Mutations in a nanobody against an ABM domain-containing protein

The target, an ABM domain-containing protein from Alphaproteobacteria: MKTLLLFTLINLSGAGAAFAETCGTVKDDTATTAEIVEFRLVDGATQEQFLASAQATTEYLCETDGFVRRSLSRDETGLWTDYVEWTSAELAKTAAEAAMQREDMMPFMMAIDPETISLRYADISTIE

The starting nanobody, numbered sequentially along its chain: QVQLVESGGGLVQPGGSLRLSCAASGITGGLYIEGWYRQAPGKQRELVARSLDGVPTLYADSVKGRFTISRDNDKSTVYLQMNSLKPEDTAVYYCNILDLKDLFSGGGTSWGQGTQVTVSS

Predicted complex (target, then binder):
């Protein structure tokens, strides 16, 4: 299970239906690094249009070395968080640089207000 | 290093037109987002128009159909044609050019002094 959506869909605690396959890729997925981006959209960009533009970013991530999972969220004030887990910070940064060269990423980038962007990287700790 | 000089503002009656210019120097190869912003007294700066080659232009809803962003590559100049002006368009107008590789660096945006547009009878 796990193929329902191409963007990261955090698995619900469900009995026996494990269909959370974002990319259909092999599951060697030890995440060590969180890439955490917060931003607001520019005026004129709608949530519907932005989510449609985010589809291309999911397809890119699924083909990108080191990608593990992603959650894209929005709070009541309109602040978005793009939370992405990676196998290393180096691969996350390499992927970000390459994304800036791709035409299929441009609608997503155009929707973001650059004065509102916050980016950080964090080490992921496993709590068992 | 990109340097920007805005011009073309002024006093105009409602229904009138103005063309703002942004002379840019220091542009190199790469992908640039070009934009016009405005700030009225007591308000936050807001986007008016934003363009990137190969992507549909974004306009604020309040200016759609009245304002047009364009560029003259031979002169490295970005324009804002403003038609059917209204009193609520009164503001200082700023252009901005953002190198796309700096989008997530949090500090690539510089603002000039802007050009005043006043729409009043």
């Amino acid at each position: 299970m796990k193929t329902l959506l191409l963007f990261t869909l955090i698995n619900l605690s469900g009995a026996g239906a494990a269909f959370a396959e974002t990319c259909g890729t092999v599951k060697d997925d030890t995440a060590t690094t969180a890439e955490i981006v917060e931003f607001r959209l520019v005026d004129g960009a709608t949530q519907e249009q932005f989510l449609a533009s985010a589809q291309a970013t999911t397809e890119y991530l699924c083909e990108t070395d080191g990608f593990v999972r992603r959650s894209l969220s929005r709070d009541e004030t309109g602040l978005w968080t793009d939370y992405v887990e990676w196998t290393s910070a180096e691969l996350a940064k390499t992927a970000a640089e390459a994304a800036m060269q791709r035409e299929d990423m441009m609608p997503f980038m155009m929707a973001i207000d650059p004065e509102t962007i916050s980016l950080r990287y964090a080490d992921i700790s496993t709590i068992e | 290093q990109v340097q920007l000089v805005e011009s073309g503002g002024g006093l105009v009656q409602p229904g009138g037109s103005l063309r703002l210019s942004c002379a840019a120097s220091g542009i190199t190869g790469g992908l640039y987002i070009e934009g016009w912003y405005r700030q009225a007294p007591g308000k936050q700066r807001e986007l008016v128009a934003r363009s990137l080659d190969g992507v549909p232009t974004l306009y604020a809803d309040s200016v759609k159909g009245r304002f047009t962003i364009s560029r003259d590559n031979d002169k490295s100049t970005v324009y804002l044609q403003m038609n059917s002006l209204k009193p609520e368009d009164t503001a200082v107008y700023y252009c901005n050019i953002l190198d796309l590789k700096d989008l997530f660096s949090g500090g690539g945006t510089s603002w000039g002094q802007g050009t005043q547009v006043t729409v009043s009878s």

All structures and binding effects described here are computed, not measured.

What do phenylalanine in place of Arg50 and methionine in place of Val55 do in the binder's CDR2? Arg50 touches target Val42, Met110 and Pro114 and hydrogen-bonds to the backbone of Met110 and Ile112, while Val55 meets target Met106, Pro107 and Met110. Predicted affinity falls, and no reliable binding mode emerges. Phenylalanine cannot make arginine's hydrogen bonds, though either mutation could be responsible. The starting nanobody remains the template, the design each mutant is built on and compared with.

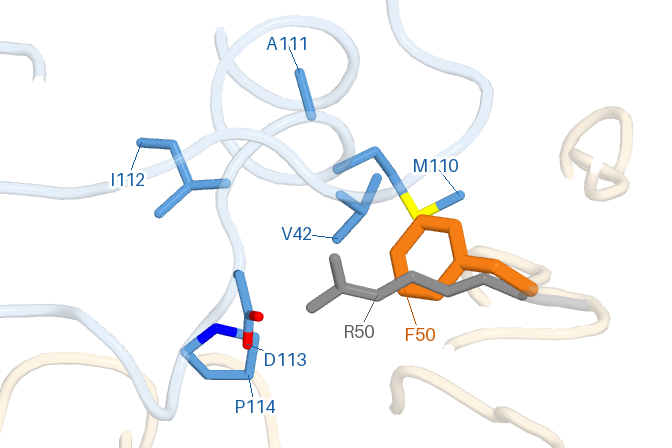
Phenylalanine (orange) in place of Arg50 (gray), overlaid on the template's pose, with target Val42, Met110, Ile112 and Pro114 in blue. Throughout, dashed lines are the polar contacts of just the one model drawn; the description keeps to bonds found in a majority of the models.

How does tryptophan fare in place of Phe104, a CDR3 residue resting against target Met100, Met109, Ile117 and Leu119? Predicted affinity holds about level, so the template stays. Tryptophan keeps target Met100 and Ile117 but trades the others for Val37 and Ile112, perhaps an even exchange of nonpolar contacts.

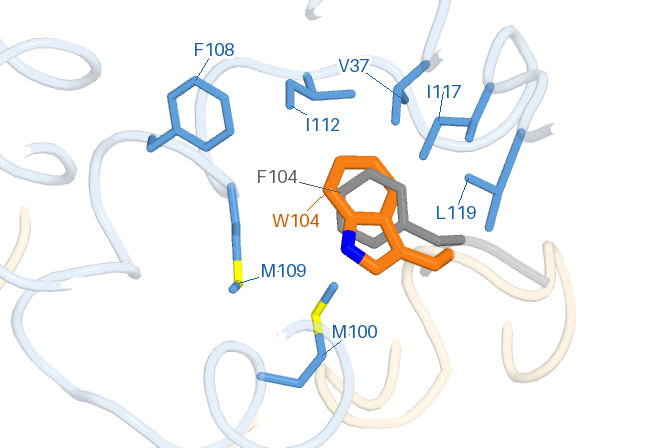
Tryptophan in place of Phe104, near target Val37, Met100, Ile112 and Ile117.

What about proline in place of CDR2's Leu52, which lies against target Met106 and Met110? The predicted effect is neutral, and leucine stays. Proline reaches both methionines, suggesting that leucine's length is unnecessary.

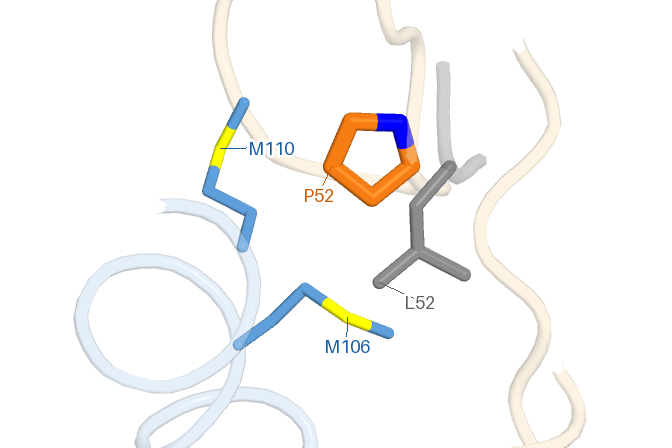
Proline in place of Leu52, beside target Met106 and Met110.

What happens with isoleucine in place of Phe104, amid target Met100, Met109, Ile117 and Leu119? This mutant underperforms in silico and cannot be placed reliably. Since tryptophan is tolerated, the patch may need a broad aromatic side chain.

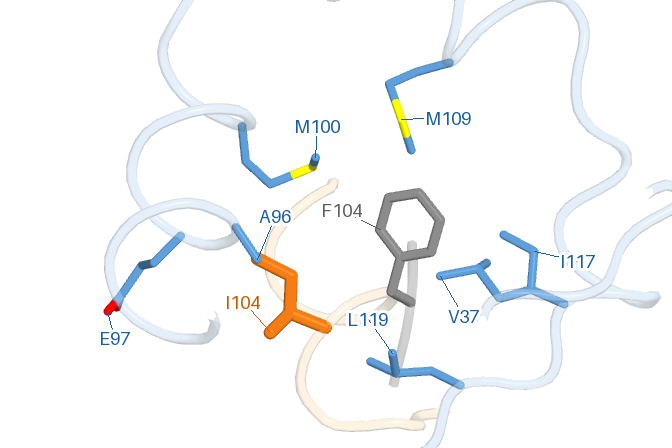
Isoleucine in place of Phe104, near target Met100, Met109, Ile117 and Leu119.

Does isoleucine in place of Leu98, a CDR3 contact for target Pro114, make a difference? Predicted affinity is essentially unchanged, and the mutation is not kept. Isoleucine touches the same proline, so either nonpolar shape seems adequate.

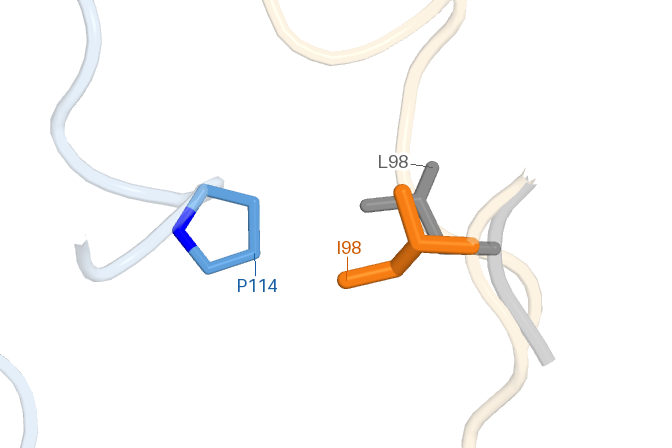
Isoleucine in place of Leu98, beside target Pro114.

In CDR3, Leu103 meets target Met109, Pro114 and Ile117. What comes of tyrosine in its place? The mutant roughly matches the template in silico and is set aside. Tyrosine retains these contacts and hydrogen-bonds to the Met109 backbone, while binder Leu31 loses target Met106. The cost of taking a hydroxyl out of water may offset the new bond.

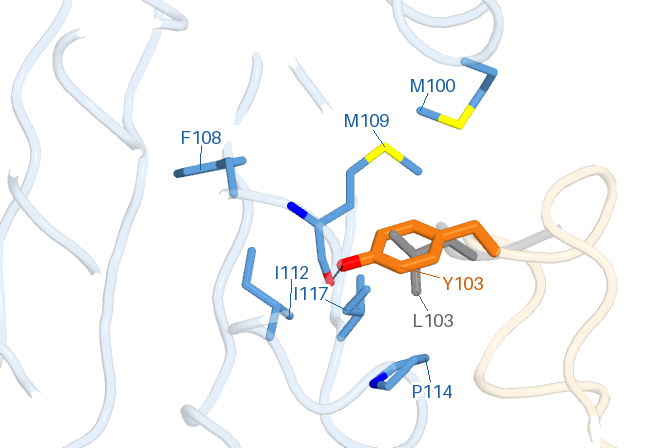
Tyrosine in place of Leu103, near target Met109, Pro114 and Ile117.

What does methionine do in place of Arg50, the hydrogen-bond partner of target Met110 and Ile112? The mutant is expected to be a weaker binder, and its placement is uncertain. This lone mutation points to arginine itself, probably because methionine cannot donate hydrogen bonds to backbone carbonyls.

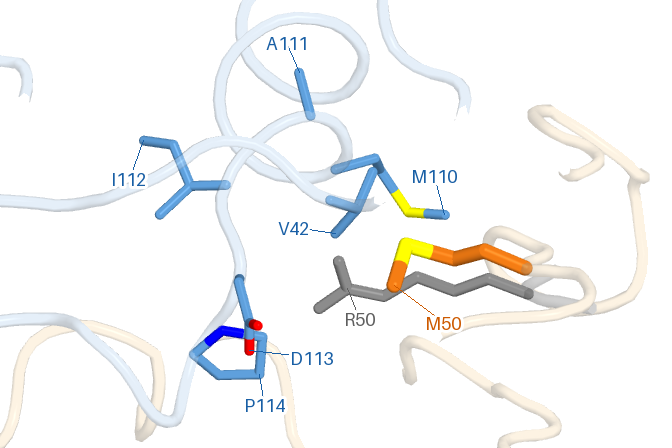
Methionine in place of Arg50, near target Val42, Met110, Ile112 and Pro114.

Both Leu52 and Leu58 in CDR2 touch target Met110, and Leu52 also meets target Met106. What follows from valine in place of Leu52 and isoleucine in place of Leu58? Predicted affinity rises, and this mutant becomes the template. Val52 keeps both methionines, Ile58 adds target Val42 and Gly44, and binder Leu31 gains target Glu103. Isoleucine's wider contact may help, but the mutations' contributions cannot be separated.

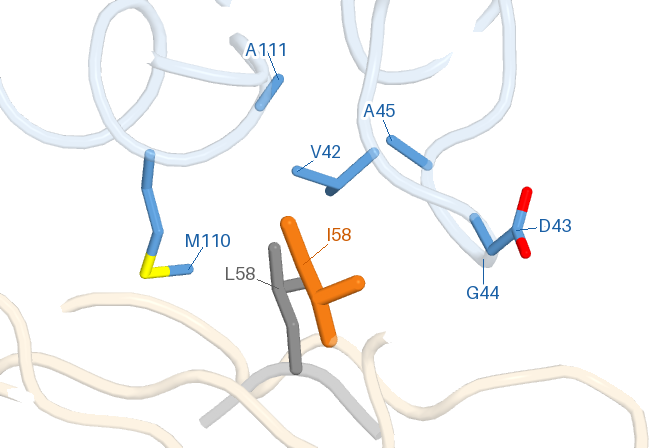
Isoleucine in place of Leu58, near target Val42, Gly44 and Met110.

How does the new template respond to lysine in place of Leu100, a CDR3 residue against target Met106? Predicted affinity falls sharply, leaving no dependable arrangement to inspect. A charge is probably costly in these methionine-rich surroundings.

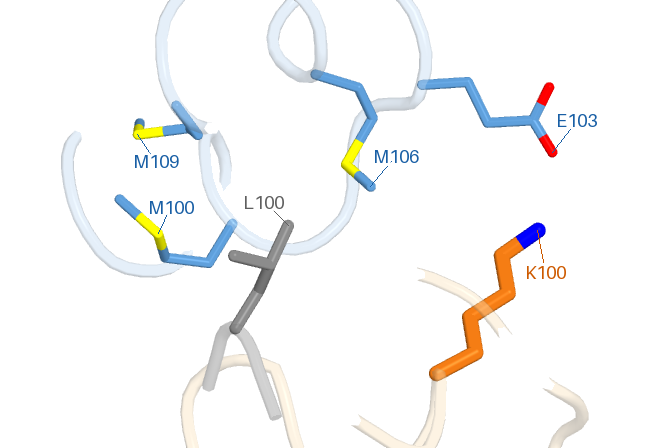
Lysine in place of Leu100, overlaid on the template's pose near target Met100, Met106 and Met109.

In CDR2, Val55 now contacts target Pro107 and Met110, while Tyr59 grazes target Asp43 and Gly44. What of isoleucine in place of Val55 with leucine in place of Tyr59? The predicted effect is strongly negative. Without a trustworthy model of the complex, contacts cannot explain the loss or assign it to either mutation.

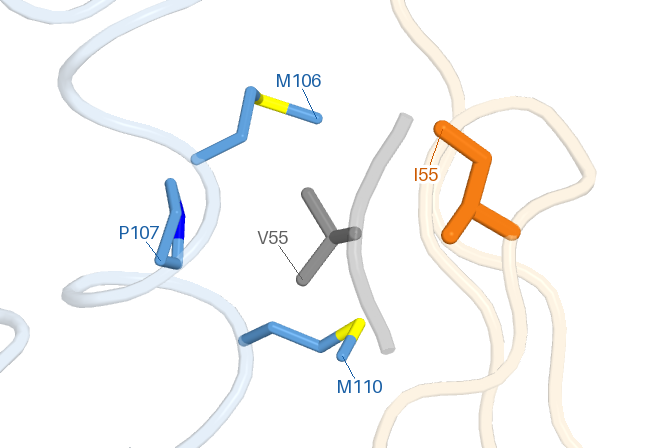
Isoleucine in place of Val55, overlaid on the template's pose near target Met106, Pro107 and Met110.

Binder Arg50 still bonds to the target backbone, and binder Val52 touches target Met106 and Met110. What results from valine in place of Arg50 and isoleucine in place of Val52? The mutant underperforms badly in silico, with no clear binding mode. Losing arginine's hydrogen bonds would fit the earlier results, although isoleucine may contribute.

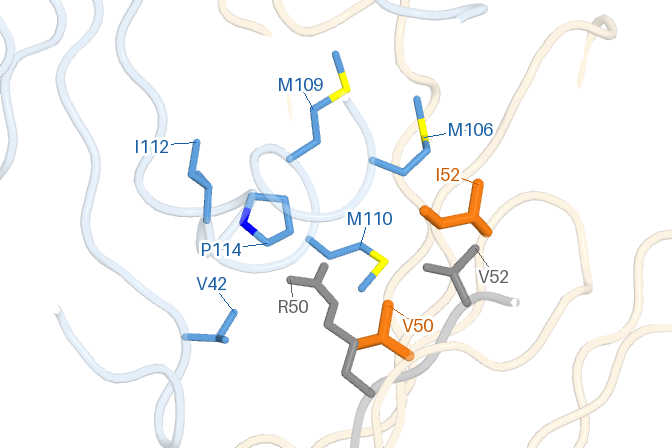
Valine in place of Arg50 and isoleucine in place of Val52, near target Met106, Met110 and Ile112.

What is the effect of threonine in place of Ile58, which sits against target Val42, Gly44 and Met110? A much weaker binder is expected, and its position is unresolved. Threonine branches like isoleucine but is smaller and polar, so nonpolar bulk likely matters here.

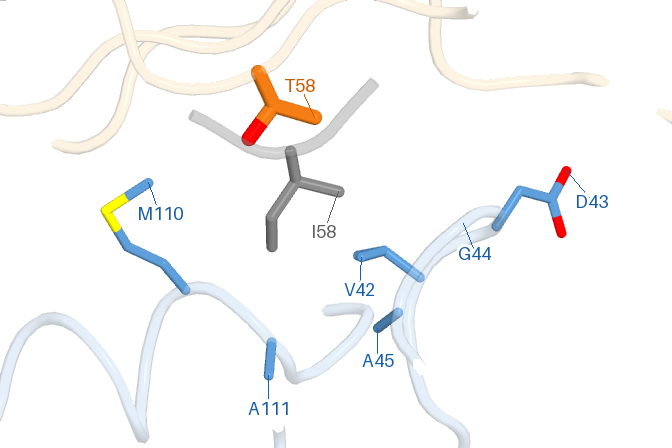
Threonine in place of Ile58, near target Val42, Gly44 and Met110.

And serine in place of Val52, next to target Met106 and Met110? This mutant outperforms the template in silico and replaces it. Serine touches the same methionines, so contacts do not explain the gain; a small side chain may simply fit more easily.

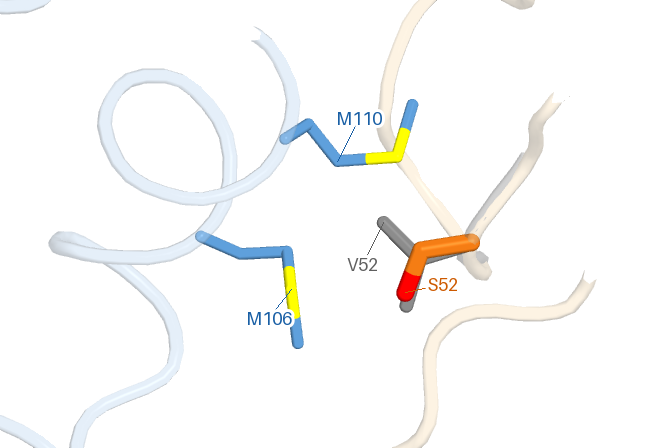
Serine in place of Val52, beside target Met106 and Met110.

How does phenylalanine fare in place of Leu103, now touching target Met100, Met109, Pro114 and Ile117? The predicted effect is positive, and the mutation joins the template. The ring exchanges target Met100 for Ile112, and binder Phe104 gains target Met109. It may fill this nonpolar site without the cost of tyrosine's hydroxyl, though the tyrosine result comes from an earlier template.

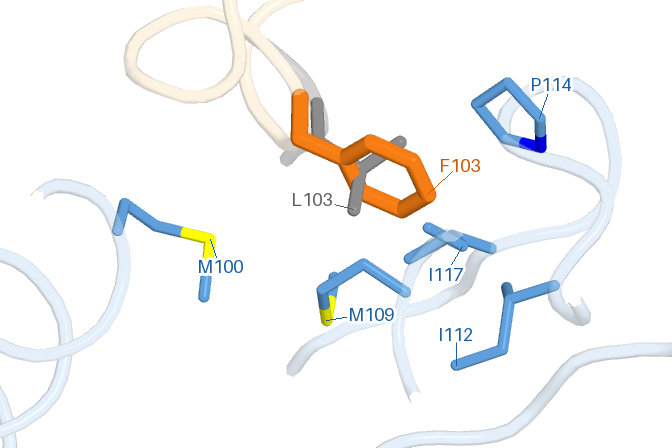
Phenylalanine in place of Leu103, near target Met109, Ile112, Pro114 and Ile117.

CDR1's Leu31 lies along target Gln101, Arg102 and Glu103, and CDR3's Lys101 brushes target Met100. What do arginine in place of Leu31 and serine in place of Lys101 bring? Predicted affinity falls steeply. Arg31 forms a salt bridge with target Glu103 and touches target Met106, while Ser101 makes no lasting contact. Binder Ser52 loses both its methionines, and binder Leu100 loses target Met100. These losses may outweigh the salt bridge.

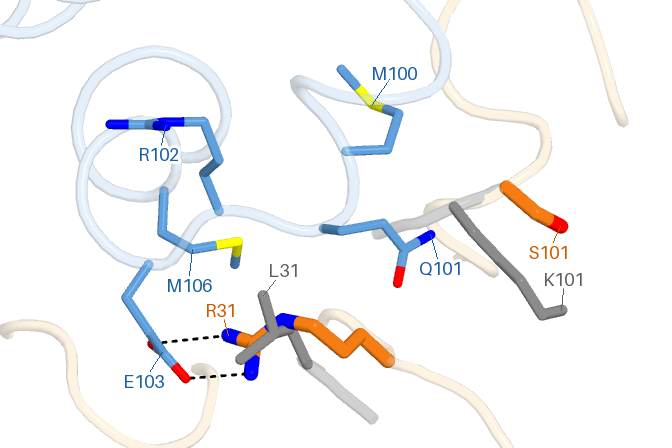
Arginine in place of Leu31 and serine in place of Lys101, near target Met100, Glu103 and Met106.

In CDR3, Leu100 now meets target Met100, Met106 and Met109, while Gly107 skims target Pro114. What happens with asparagine in place of both Leu100 and Gly107? The mutant underperforms in silico. Asn100 keeps target Met106 and hydrogen-bonds to the backbone of target Met100, but gives up leucine's other nonpolar contacts; Asn107 finds no steady partner. As with lysine, polarity at binder position 100 may be unfavorable, though losing glycine's flexibility could also matter.

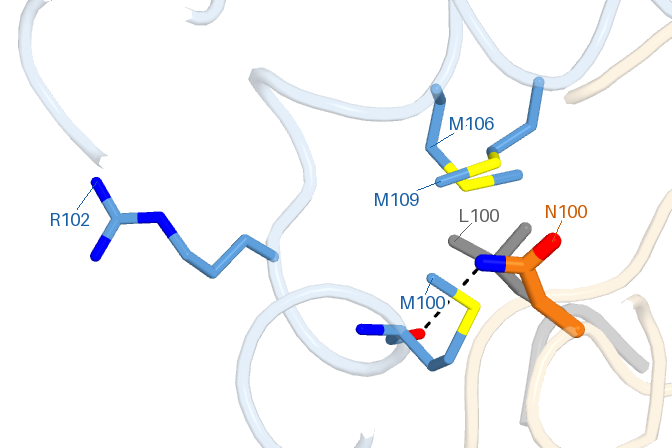
Asparagine in place of Leu100, near target Met100, Met106 and Met109.

What if arginine in place of Leu31, beside target Gln101 through Glu103, accompanies leucine in place of CDR2's Pro56, which only just reaches target Met110? The predicted effect is negative, so the template stands. Arg31 again pairs with target Glu103, and Leu56 meets target Met106, Pro107 and Met110. However, binder Ser52 and Val55 lose target Met106, and Val55 also loses target Pro107. The new contacts may displace more useful ones, but neither mutation is tested alone.

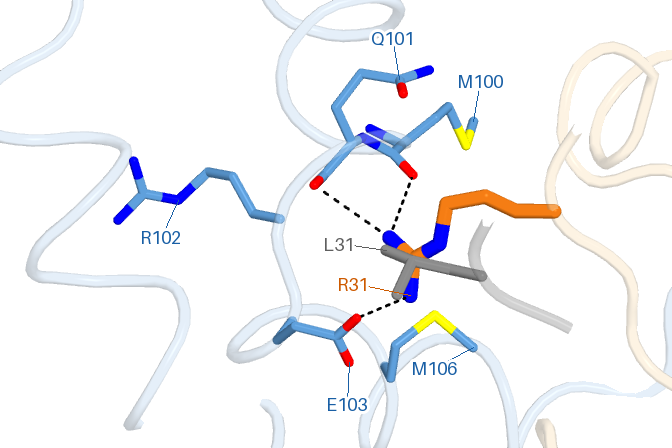
Arginine in place of Leu31, near target Gln101, Arg102, Glu103 and Met106.

The best design overall carries serine in place of Leu52, isoleucine in place of Leu58 and phenylalanine in place of Leu103: QVQLVESGGGLVQPGGSLRLSCAASGITGGLYIEGWYRQAPGKQRELVARSSDGVPTIYADSVKGRFTISRDNDKSTVYLQMNSLKPEDTAVYYCNILDLKDFFSGGGTSWGQGTQVTVSS

It is expected to be a much stronger binder than the starting nanobody, with moderate confidence in its modelled interface.

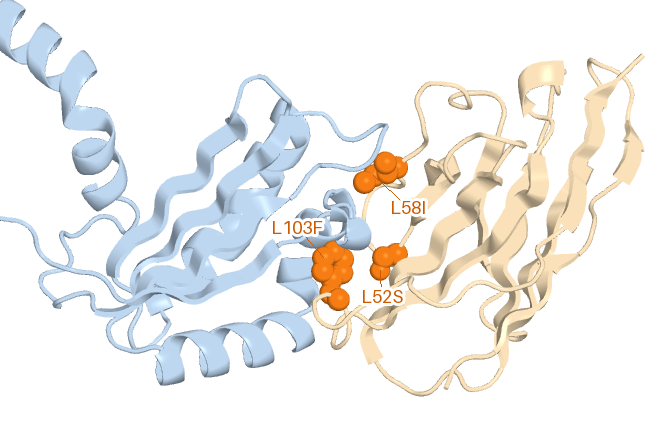
The final complex, with the target pale blue, the binder pale orange and the side chains that differ from the start as orange spheres.

The predictions favor a largely nonpolar binder surface over target Met100, Met106, Met109, Met110, Pro114 and Ile117, with binder Arg50 hydrogen-bonding to the backbone of target Met110 and Ile112. In the binder's CDR2, they favor that arginine, a small residue such as serine at 52 and nonpolar bulk at 58, with Val55 retained. In CDR3, they favor leucine at 100, phenylalanine at 103 and an aromatic ring at 104. They disfavor replacing Arg50, removing the ring at 104, putting polar or charged side chains at binder positions 58 or 100, and combinations that gain a salt bridge at the expense of contact with the target's methionines.